The target was a TetR family transcriptional regulator from Actinomycetes.

Target sequence: MTETRRSGAETRERILAVAREHFARQGYDRTTIRAIASEAQIDPSMVMRYFGSKEELFTSAASIDLALPDLTAVPVDEVGRTMVTHFVRMWDSDGTLMALLRRAASDAGAAEQMRSMFAAQVARAVAPVCPDPSQVPRRAALAASQLLGIALSRYVLVLPPIVDMTPEEIVDWVAPTVQRYLTAPE

Starting minibinder sequence: SEESRRLHAELESLLEQLSAAVEAGDKAEGDRVVEALYRLFMAAPQSEVRIAMRVLEAMWSWHRATQ

Folding the sequences together gives this model.
């Protein structure tokens, strides 16, 4: 097999293109370095050399579709519950968001991807239910901070009181707070 | 795409108008431009991540400046 003489930058971009497709199609948990390397026609050890880890490759490659519900399709006094219920179910079903969250504290690329998700998806989803468009950035950020805090406490810190709560209990306690952030007049 | 180019051109035009309103101290015009930015943000496809980020930043900056 003849060794390629293409630049490292070209090879890196080829790996990223394949990785983006794999992560978008099947999520973090079902994607493997071996499958990406096979499609990119490169040795798995070279993928690891360029990126360091599956988590780092994901940080560089993936945009995550949160698949947020249309909040204008529910009663306004139920948007907080709808939002929290969606995130609680999503956190349990796939490790992709949690992998990104773990990296965001130390990786500028992961933090940028989190900010991108916030702007393009979370803020957009909550904007039409906020009482004043000028408040959308603040209100969306407060709602996101509450959801991220619960996720961090439950899945990263593994705090026993939070872990011991059922998903329904988490929704019951957290939904009124998120509802306030999104829709209260102040 | 043609739609993407149109949306980004509109974004840049509105950001220039906002900058002019800030320089002039014209609160009513700034409020009008921010409302137009919000409408652009809501109309743009989810794939236009840069539009979303820039509009939210402009809206927040304007809010801060007018408190």
């Amino acid at each position: 097999m003849t060794e390629t003489r293409r630049s490292g930058a070209e090879t890196r971009e080829r790996i990223l293109a394949v990785a983006r497709e794999h992560f978008a199609r099947q999520g973090y948990d079902r994607t493997t370095i071996r499958a990406i390397a096979s499609e990119a026609q490169i040795d798995p050890s070279m993928v690891m050399r360029y990126f360091g880890s599956k988590e780092e490759l994901f940080t560089s490659a993936a945009s995550i579709d949160l698949a947020l519900p249309d909040l204008t399709a529910v009663p306004v006094d139920e948007v907080g519950r709808t939002m929290v219920t969606h995130f609680v179910r999503m956190w349990d079903s796939d490790g992709t968001l949690m992998a990104l969250l773990r990296r965001a504290a130390s990786d500028a690329g992961a933090a940028e991807q989190m900010r991108s998700m916030f702007a393009a998806q979370v803020a957009r989803a909550v904007a039409p239910v906020c009482p004043d468009p000028s408040q959308v950035p603040r209100r969306a950020a407060l709602a996101a901070s509450q959801l991220l805090g619960i996720a961090l406490s439950r899945y990263v810190l593994v705090l026993p009181p939070i872990v011991d709560m059922t998903p329904e209990e988490i929704v019951d306690w957290v939904a009124p707070t998120v509802q306030r952030y999104l829709t209260a007049p102040e | 795409s043609e739609e993407s180019r149109r949306l980004h051109a509109e974004l840049e035009s509105l950001l220039e108008q906002l900058s002019a309103a800030v320089e002039a101290g014209d609160k009513a015009e700034g409020d009008r431009v921010v409302e137009a930015l919000y409408r652009l943000f809501m109309a743009a496809p989810q794939s236009e991540v840069r539009i979303a980020m820039r509009v939210l930043e402009a809206m927040w900056s304007w809010h801060r400046a007018t408190q």

Every structure and effect described here came from a model's prediction and assessment of the interface, not from measurement.

Step 1 introduced Ala52Gln/His63Tyr into the starting binder, the initial reference, and predicted binding was much weaker. In helix 3, Ala52 had rested against the target's Ala119 and Ala120, while His63 had grazed its Ser134, Gln135 and Arg138. The model could not place the variant with confidence. A polar amide may have suited the alanine patch poorly, but the two mutations were not separated.

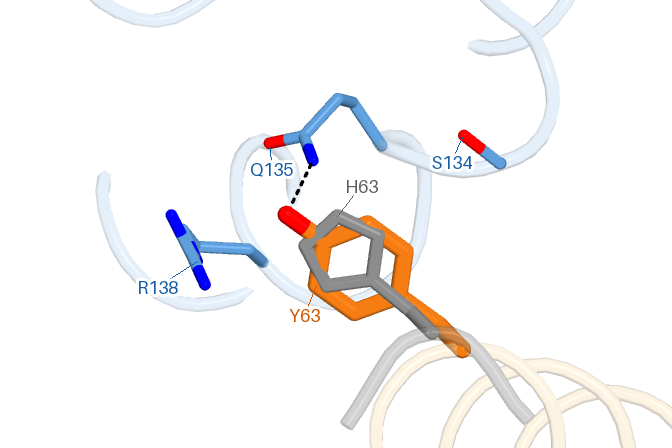
His63Tyr, with the old side chain in gray, the new one in orange and target Ser134, Gln135 and Arg138 in blue. In every panel, a dashed line is a polar contact in that particular model; the discussion ignores those that don't recur across predictions.

With Phe41Gln/Trp60Glu, step 2 was far less likely to bind, by the model. Phe41 in helix 2 had covered target Ala123 and Arg124, with a backbone hydrogen bond to the latter. Trp60 in helix 3 had lain against target Pro137 and Arg138. No reliable complex emerged, perhaps because losing both aromatic side chains removed too much nonpolar surface.

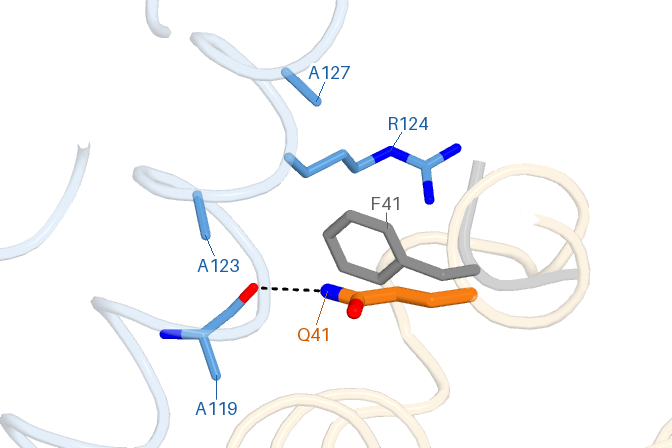
Phe41Gln beside target Ala119, Ala123, Arg124 and Ala127.

Step 3, Gln46Glu alone, was predicted to weaken binding. This loop residue shifted from the target's Gln121 to its Arg124, and binder Ala52 lost contact with target Ala120. Although a carboxylate can pair with arginine, no salt bridge appeared. The starting design remained the reference.

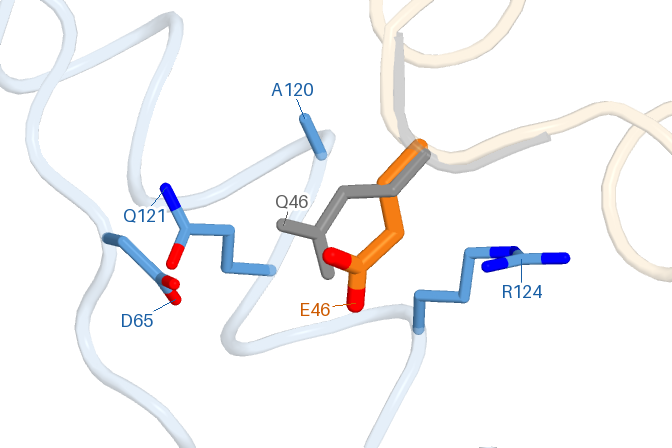
Gln46Glu with target Asp65, Ala120, Gln121 and Arg124.

Step 4 combined Gln46Glu/Trp60Asp/Trp62Tyr and was predicted to bind better, becoming the new reference. Glu46 again met target Arg124. In helix 3, Asp60 kept the contact with target Pro137 but not Arg138, and Tyr62 brushed target Ser134, whereas Trp62 had lacked a steady partner. Binder Leu56 now reached target Pro137, and binder Met59 reached target Pro133 and Val136, although binder Met42 and Ala52 lost target Ala127 and Ala120, respectively. Since Gln46Glu alone had been unfavorable, the gain probably depended on one or both tryptophan replacements, which may have let helix 3 settle closer.

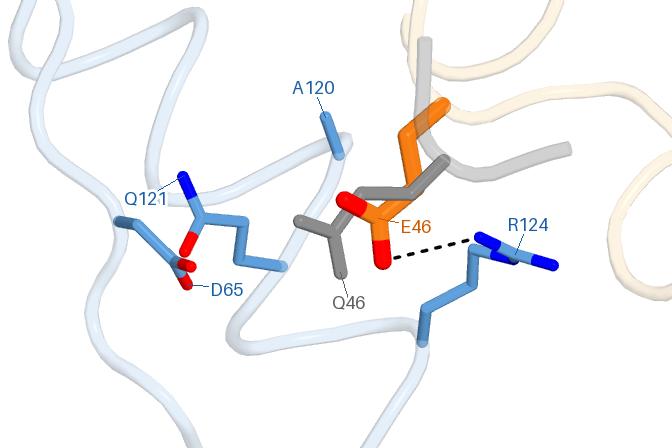
Gln46Glu among target Asp65, Ala120, Gln121 and Arg124.

In step 5, Glu35Ile/Leu56His made predicted binding much weaker. Glu35 in helix 2 had only skimmed target Pro133, but Leu56 in helix 3 had nestled among target Ala119, Ala123 and Pro137. The variant had no dependable placement. A polar imidazole in that nonpolar patch seemed the likelier cause, though it was not tested alone.

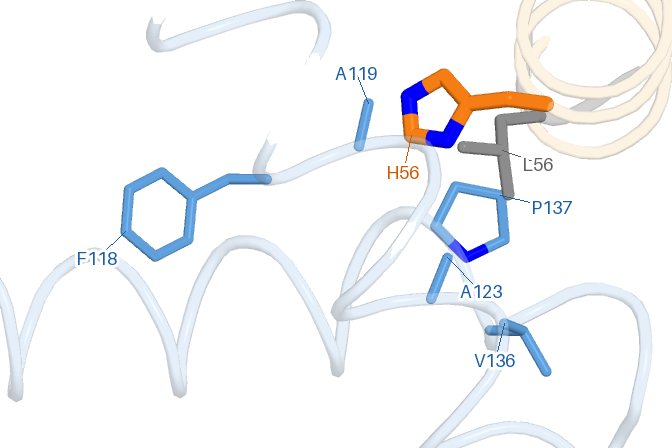
Leu56His with target Phe118, Ala119, Ala123, Val136 and Pro137.

The step 6 variant, Met42Phe/Met53Arg/Gln67Thr, was predicted to bind far more weakly. Met42 in helix 2 had leaned on target Arg124 and Pro128 and made a backbone hydrogen bond to Arg124. Met53 in helix 3 had lightly touched target Glu112, Arg115, Ser116 and Ala119, and the terminal Gln67 had grazed target Arg138 and Glu186. A rigid ring at 42 or a positive charge near target Arg115 could have interfered, but the complex was too uncertain to tell.

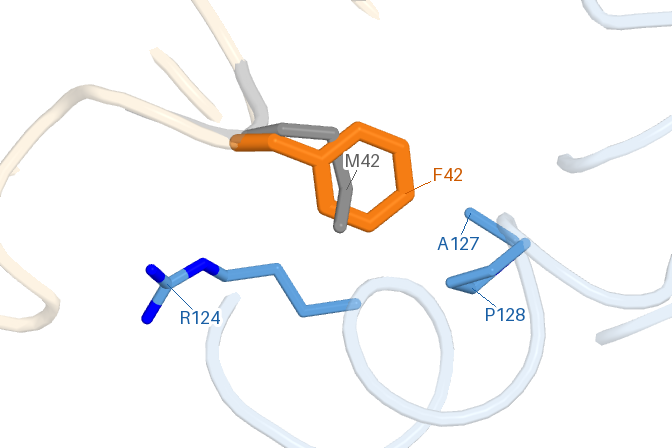
Met42Phe, with the variant laid onto the earlier design's pose, near target Arg124, Ala127 and Pro128.

Step 7 made the single mutation Met42Lys, which left the design much less likely to bind, by the model. No convincing binding mode was found. Lysine is long and flexible like methionine, so its charge was the probable difficulty: it would have sat beside the target's positive Arg124 and nonpolar Pro128.

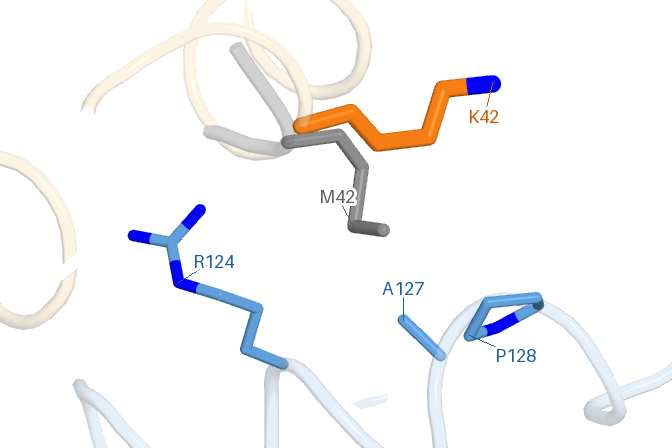
Met42Lys beside target Arg124, Ala127 and Pro128.

Leu56Thr/His63Ser, in step 8, was predicted to weaken binding greatly. The shorter Thr56 still touched target Pro137 but no longer reached Ala119 or Ala123. In the reference, binder His63 had hydrogen-bonded to target Ser134 and Glu186 and rested against Ser134 and Gln135, whereas Ser63 kept only a glancing contact with Ser134. Binder Met59 also lost target Pro133 and Val136. Restored contacts with target Ala127 and Ala120 apparently could not compensate for these losses along helix 3.

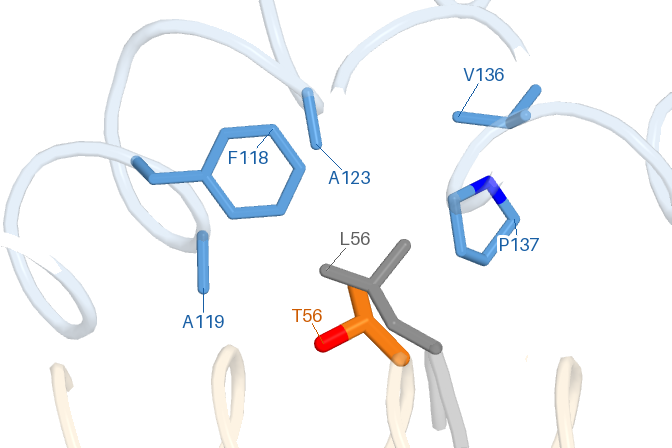
Leu56Thr with target Phe118, Ala119, Ala123, Val136 and Pro137.

Step 9 tried Tyr38Lys/Met42Gln/Ala44Trp, and predicted binding was far weaker. Tyr38 in helix 2 had spanned target Ala127 and Pro133, while Met42 and the loop residue Ala44 had each made a backbone hydrogen bond to target Arg124. The model could not settle on a complex. More polar side chains on helix 2 and added bulk in the loop were both plausible causes.

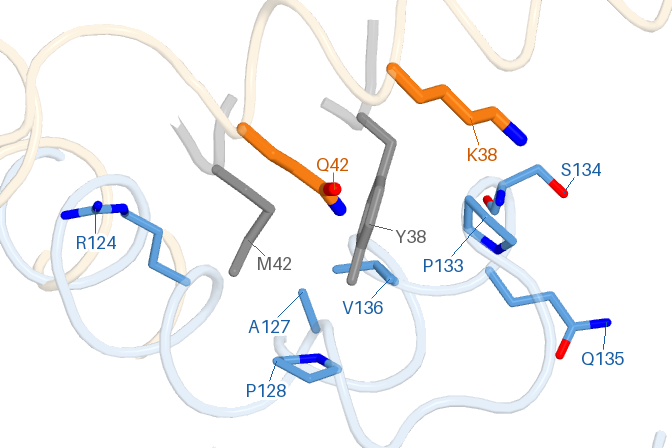
Tyr38Lys/Met42Gln, with the variant laid onto the earlier design's pose, near target Arg124, Ala127, Pro128 and Pro133.

Tyr38Met alone, step 10, was predicted to bind worse. Met38 retained target Ala127 and Pro133 and added Val136, while binder Val34 and Phe41 gained target Pro133 and Ala120, respectively. However, binder Ala44 lost its backbone hydrogen bond to target Arg124, and binder Ala52 and Met59 lost target Ala119 and Val136. The tyrosine ring may have held the binder in a more favorable position than flexible methionine did.

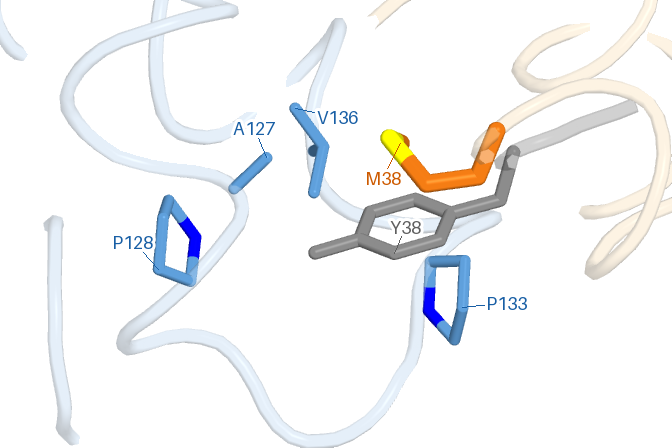
Tyr38Met beside target Ala127, Pro128, Pro133 and Val136.

In step 11, Ala52Trp/Leu56Val/Asp60Gln gave a design far less likely to bind, by the model. Along helix 3, Ala52 had contacted target Ala119, Leu56 had bridged target Ala119, Ala123 and Pro137, and Asp60 had touched that same proline. The variant could not be positioned reliably. Tryptophan may have been too large, or the β-branched valine too short and less suited to a helix, but no mutation was isolated.

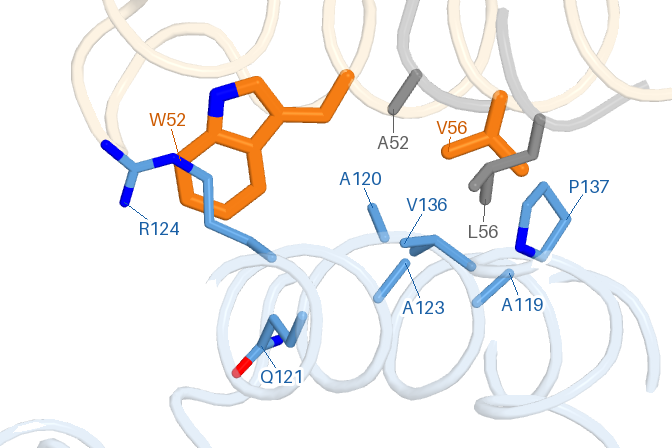
Ala52Trp/Leu56Val with target Ala119, Ala120, Ala123, Arg124 and Pro137.

Step 12 placed Val49Ser/Met53Tyr/Arg64Tyr in helix 3 and was predicted to bind much more weakly. Ser49 kept the contact with target Ser116, Tyr53 lay against target Arg115, and Tyr64 rested on target Arg138, removing a close pairing of positive charges. Binder Arg50 also gained a salt bridge to target Glu112. Yet binder Met59 lost target Pro133 and Val136, and binder His63 lost target Gln135. That packing may have mattered more than the improved charge arrangement.

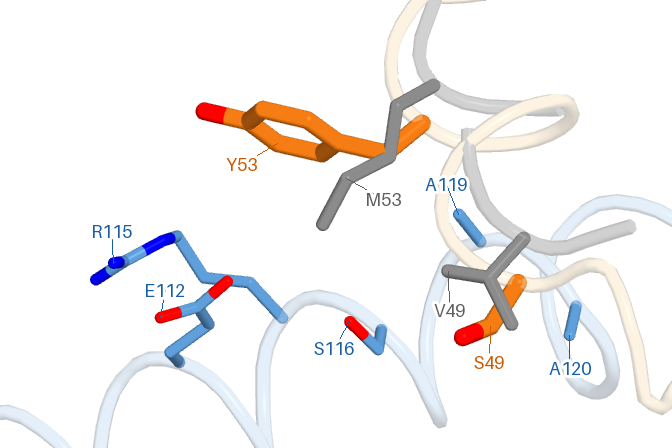
Val49Ser/Met53Tyr near target Glu112, Arg115, Ser116, Ala119 and Ala120.

For Glu35Tyr/Asp60Trp, step 13, predicted binding was much weaker. Tyr35 settled against target Pro133, and the restored Trp60 again covered target Pro137 and Arg138. The contacts that binder Leu56 and Met59 had gained in step 4, with target Pro137, Pro133 and Val136, disappeared. This supported the idea that bulk at 60 hindered the seating of helix 3, although Tyr35 could also have contributed.

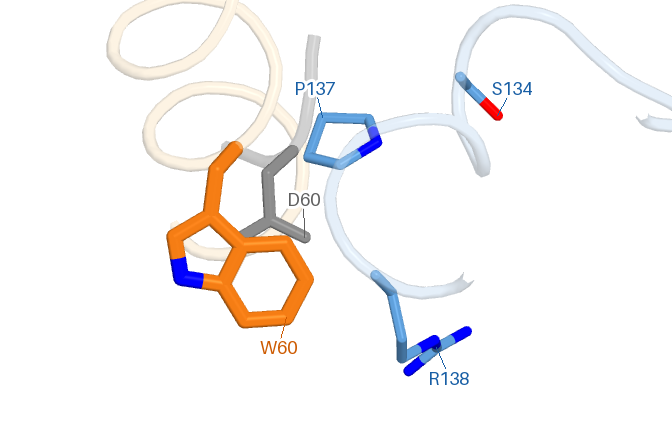
Asp60Trp beside target Ser134, Pro137 and Arg138.

Step 14, Leu7Met, was predicted to strengthen binding and was carried into the reference. Neither side chain at this helix 1 position made a steady contact with the target, and the only change noted elsewhere was that binder Met59 lost target Val136. The contacts did not explain the gain.

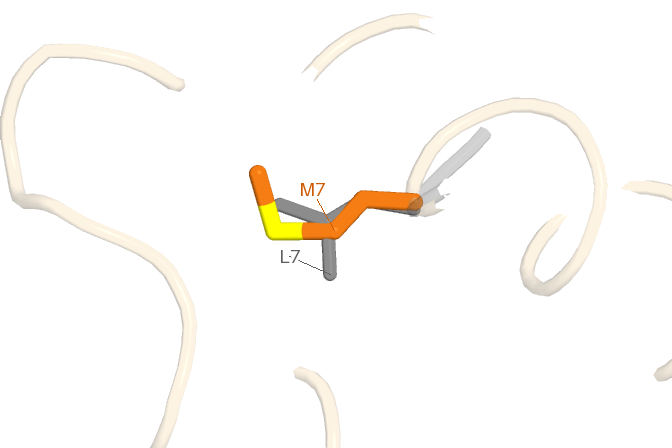
Leu7Met, with no target residue close enough to be drawn.

With Arg64Trp/Gln67Met, step 15 was predicted to bind far worse. Near the binder's C terminus, Trp64 lay against target Arg138, which Arg64 had only grazed, and Met67 stayed as marginal as Gln67. Binder Met53 gained target Ala119. Binder His63 acquired a hydrogen bond to target Arg138 but lost its packing against target Ser134 and Gln135. As in step 12, an aromatic residue at 64 accompanied a disturbance of His63, which may have outweighed the new contacts.

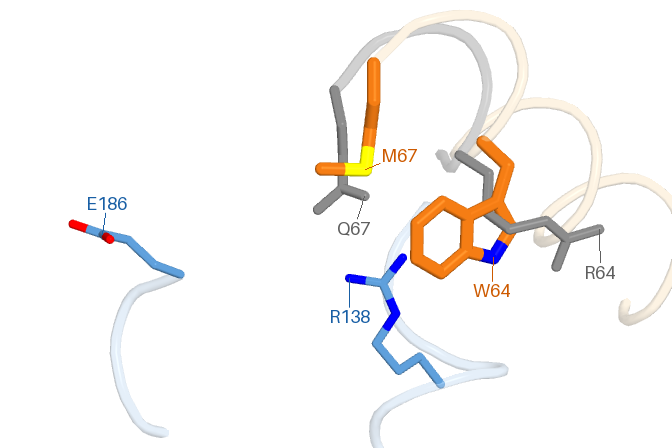
Arg64Trp/Gln67Met near target Arg138 and Glu186.

Step 16 introduced His8Glu/Ala52Leu, which was predicted to bind more tightly and became the reference. Position 8 in helix 1 had no steady target contact before or after. Leu52 exchanged alanine's contact with target Ala119 for Ala120 and Arg124. Binder Val34, Leu56 and Met59 gained target Pro133, Phe118 and Val136, respectively, while binder Phe41 lost its backbone hydrogen bond to target Arg124. Leucine plausibly filled space along the arginine's aliphatic stem, although an indirect effect of Glu8 could not be excluded.

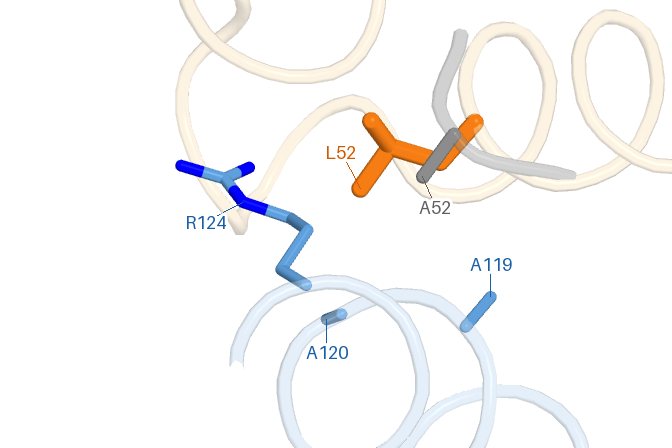
Ala52Leu beside target Ala119, Ala120 and Arg124.

The step 16 design was the best overall, carrying Leu7Met/His8Glu/Gln46Glu/Ala52Leu/Trp60Asp/Trp62Tyr. Its interface was modelled with confidence, and its predicted binding was much stronger than that of the starting design.

Final sequence: SEESRRMEAELESLLEQLSAAVEAGDKAEGDRVVEALYRLFMAAPESEVRILMRVLEAMDSYHRATQ

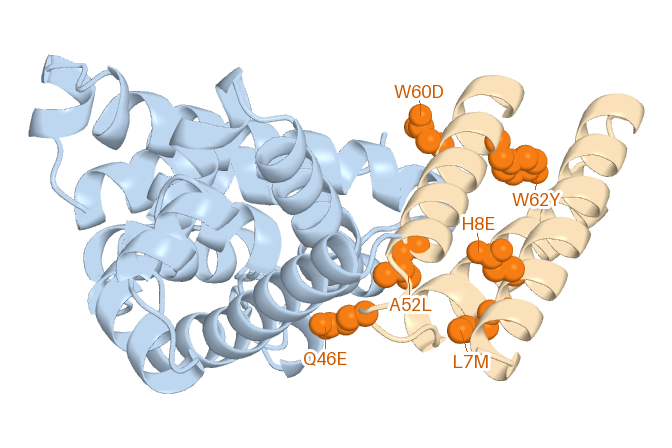
The whole final complex, with the target in pale blue, the binder in pale orange and the side chains that differ from the start as orange spheres.

Taken together, the predictions favored a largely nonpolar face on binder helices 2 and 3, fitted to the target's alanines and prolines from Ala119 to Pro137. On helix 2, this meant tyrosine at 38 over target Ala127 and Pro133, phenylalanine at 41 over target Ala123 and Arg124, and uncharged methionine at 42 against target Pro128. Binder Ala44, in the following loop, supplied a backbone hydrogen bond to target Arg124. On helix 3, the favored set was leucine at 52 and 56, methionine at 59 against target Pro133, Val136 and Pro137, a small residue such as aspartate at 60, and histidine at 63 for the target's polar Ser134, Gln135 and Glu186. Several of these preferences rested on combined mutations, and that for Met59 on contacts alone.

The clearest changes to avoid, by the model, were lysine at binder position 42, methionine at 38 and glutamate at 46 on its own. Combined mutations also argued against polar or shorter side chains at 56, glutamine or tryptophan at 52, replacement of His63, and large aromatics at 60 or 64. New contacts at the edges were not favored when they came at the cost of helix 3 packing against the target's Pro133 to Pro137 stretch.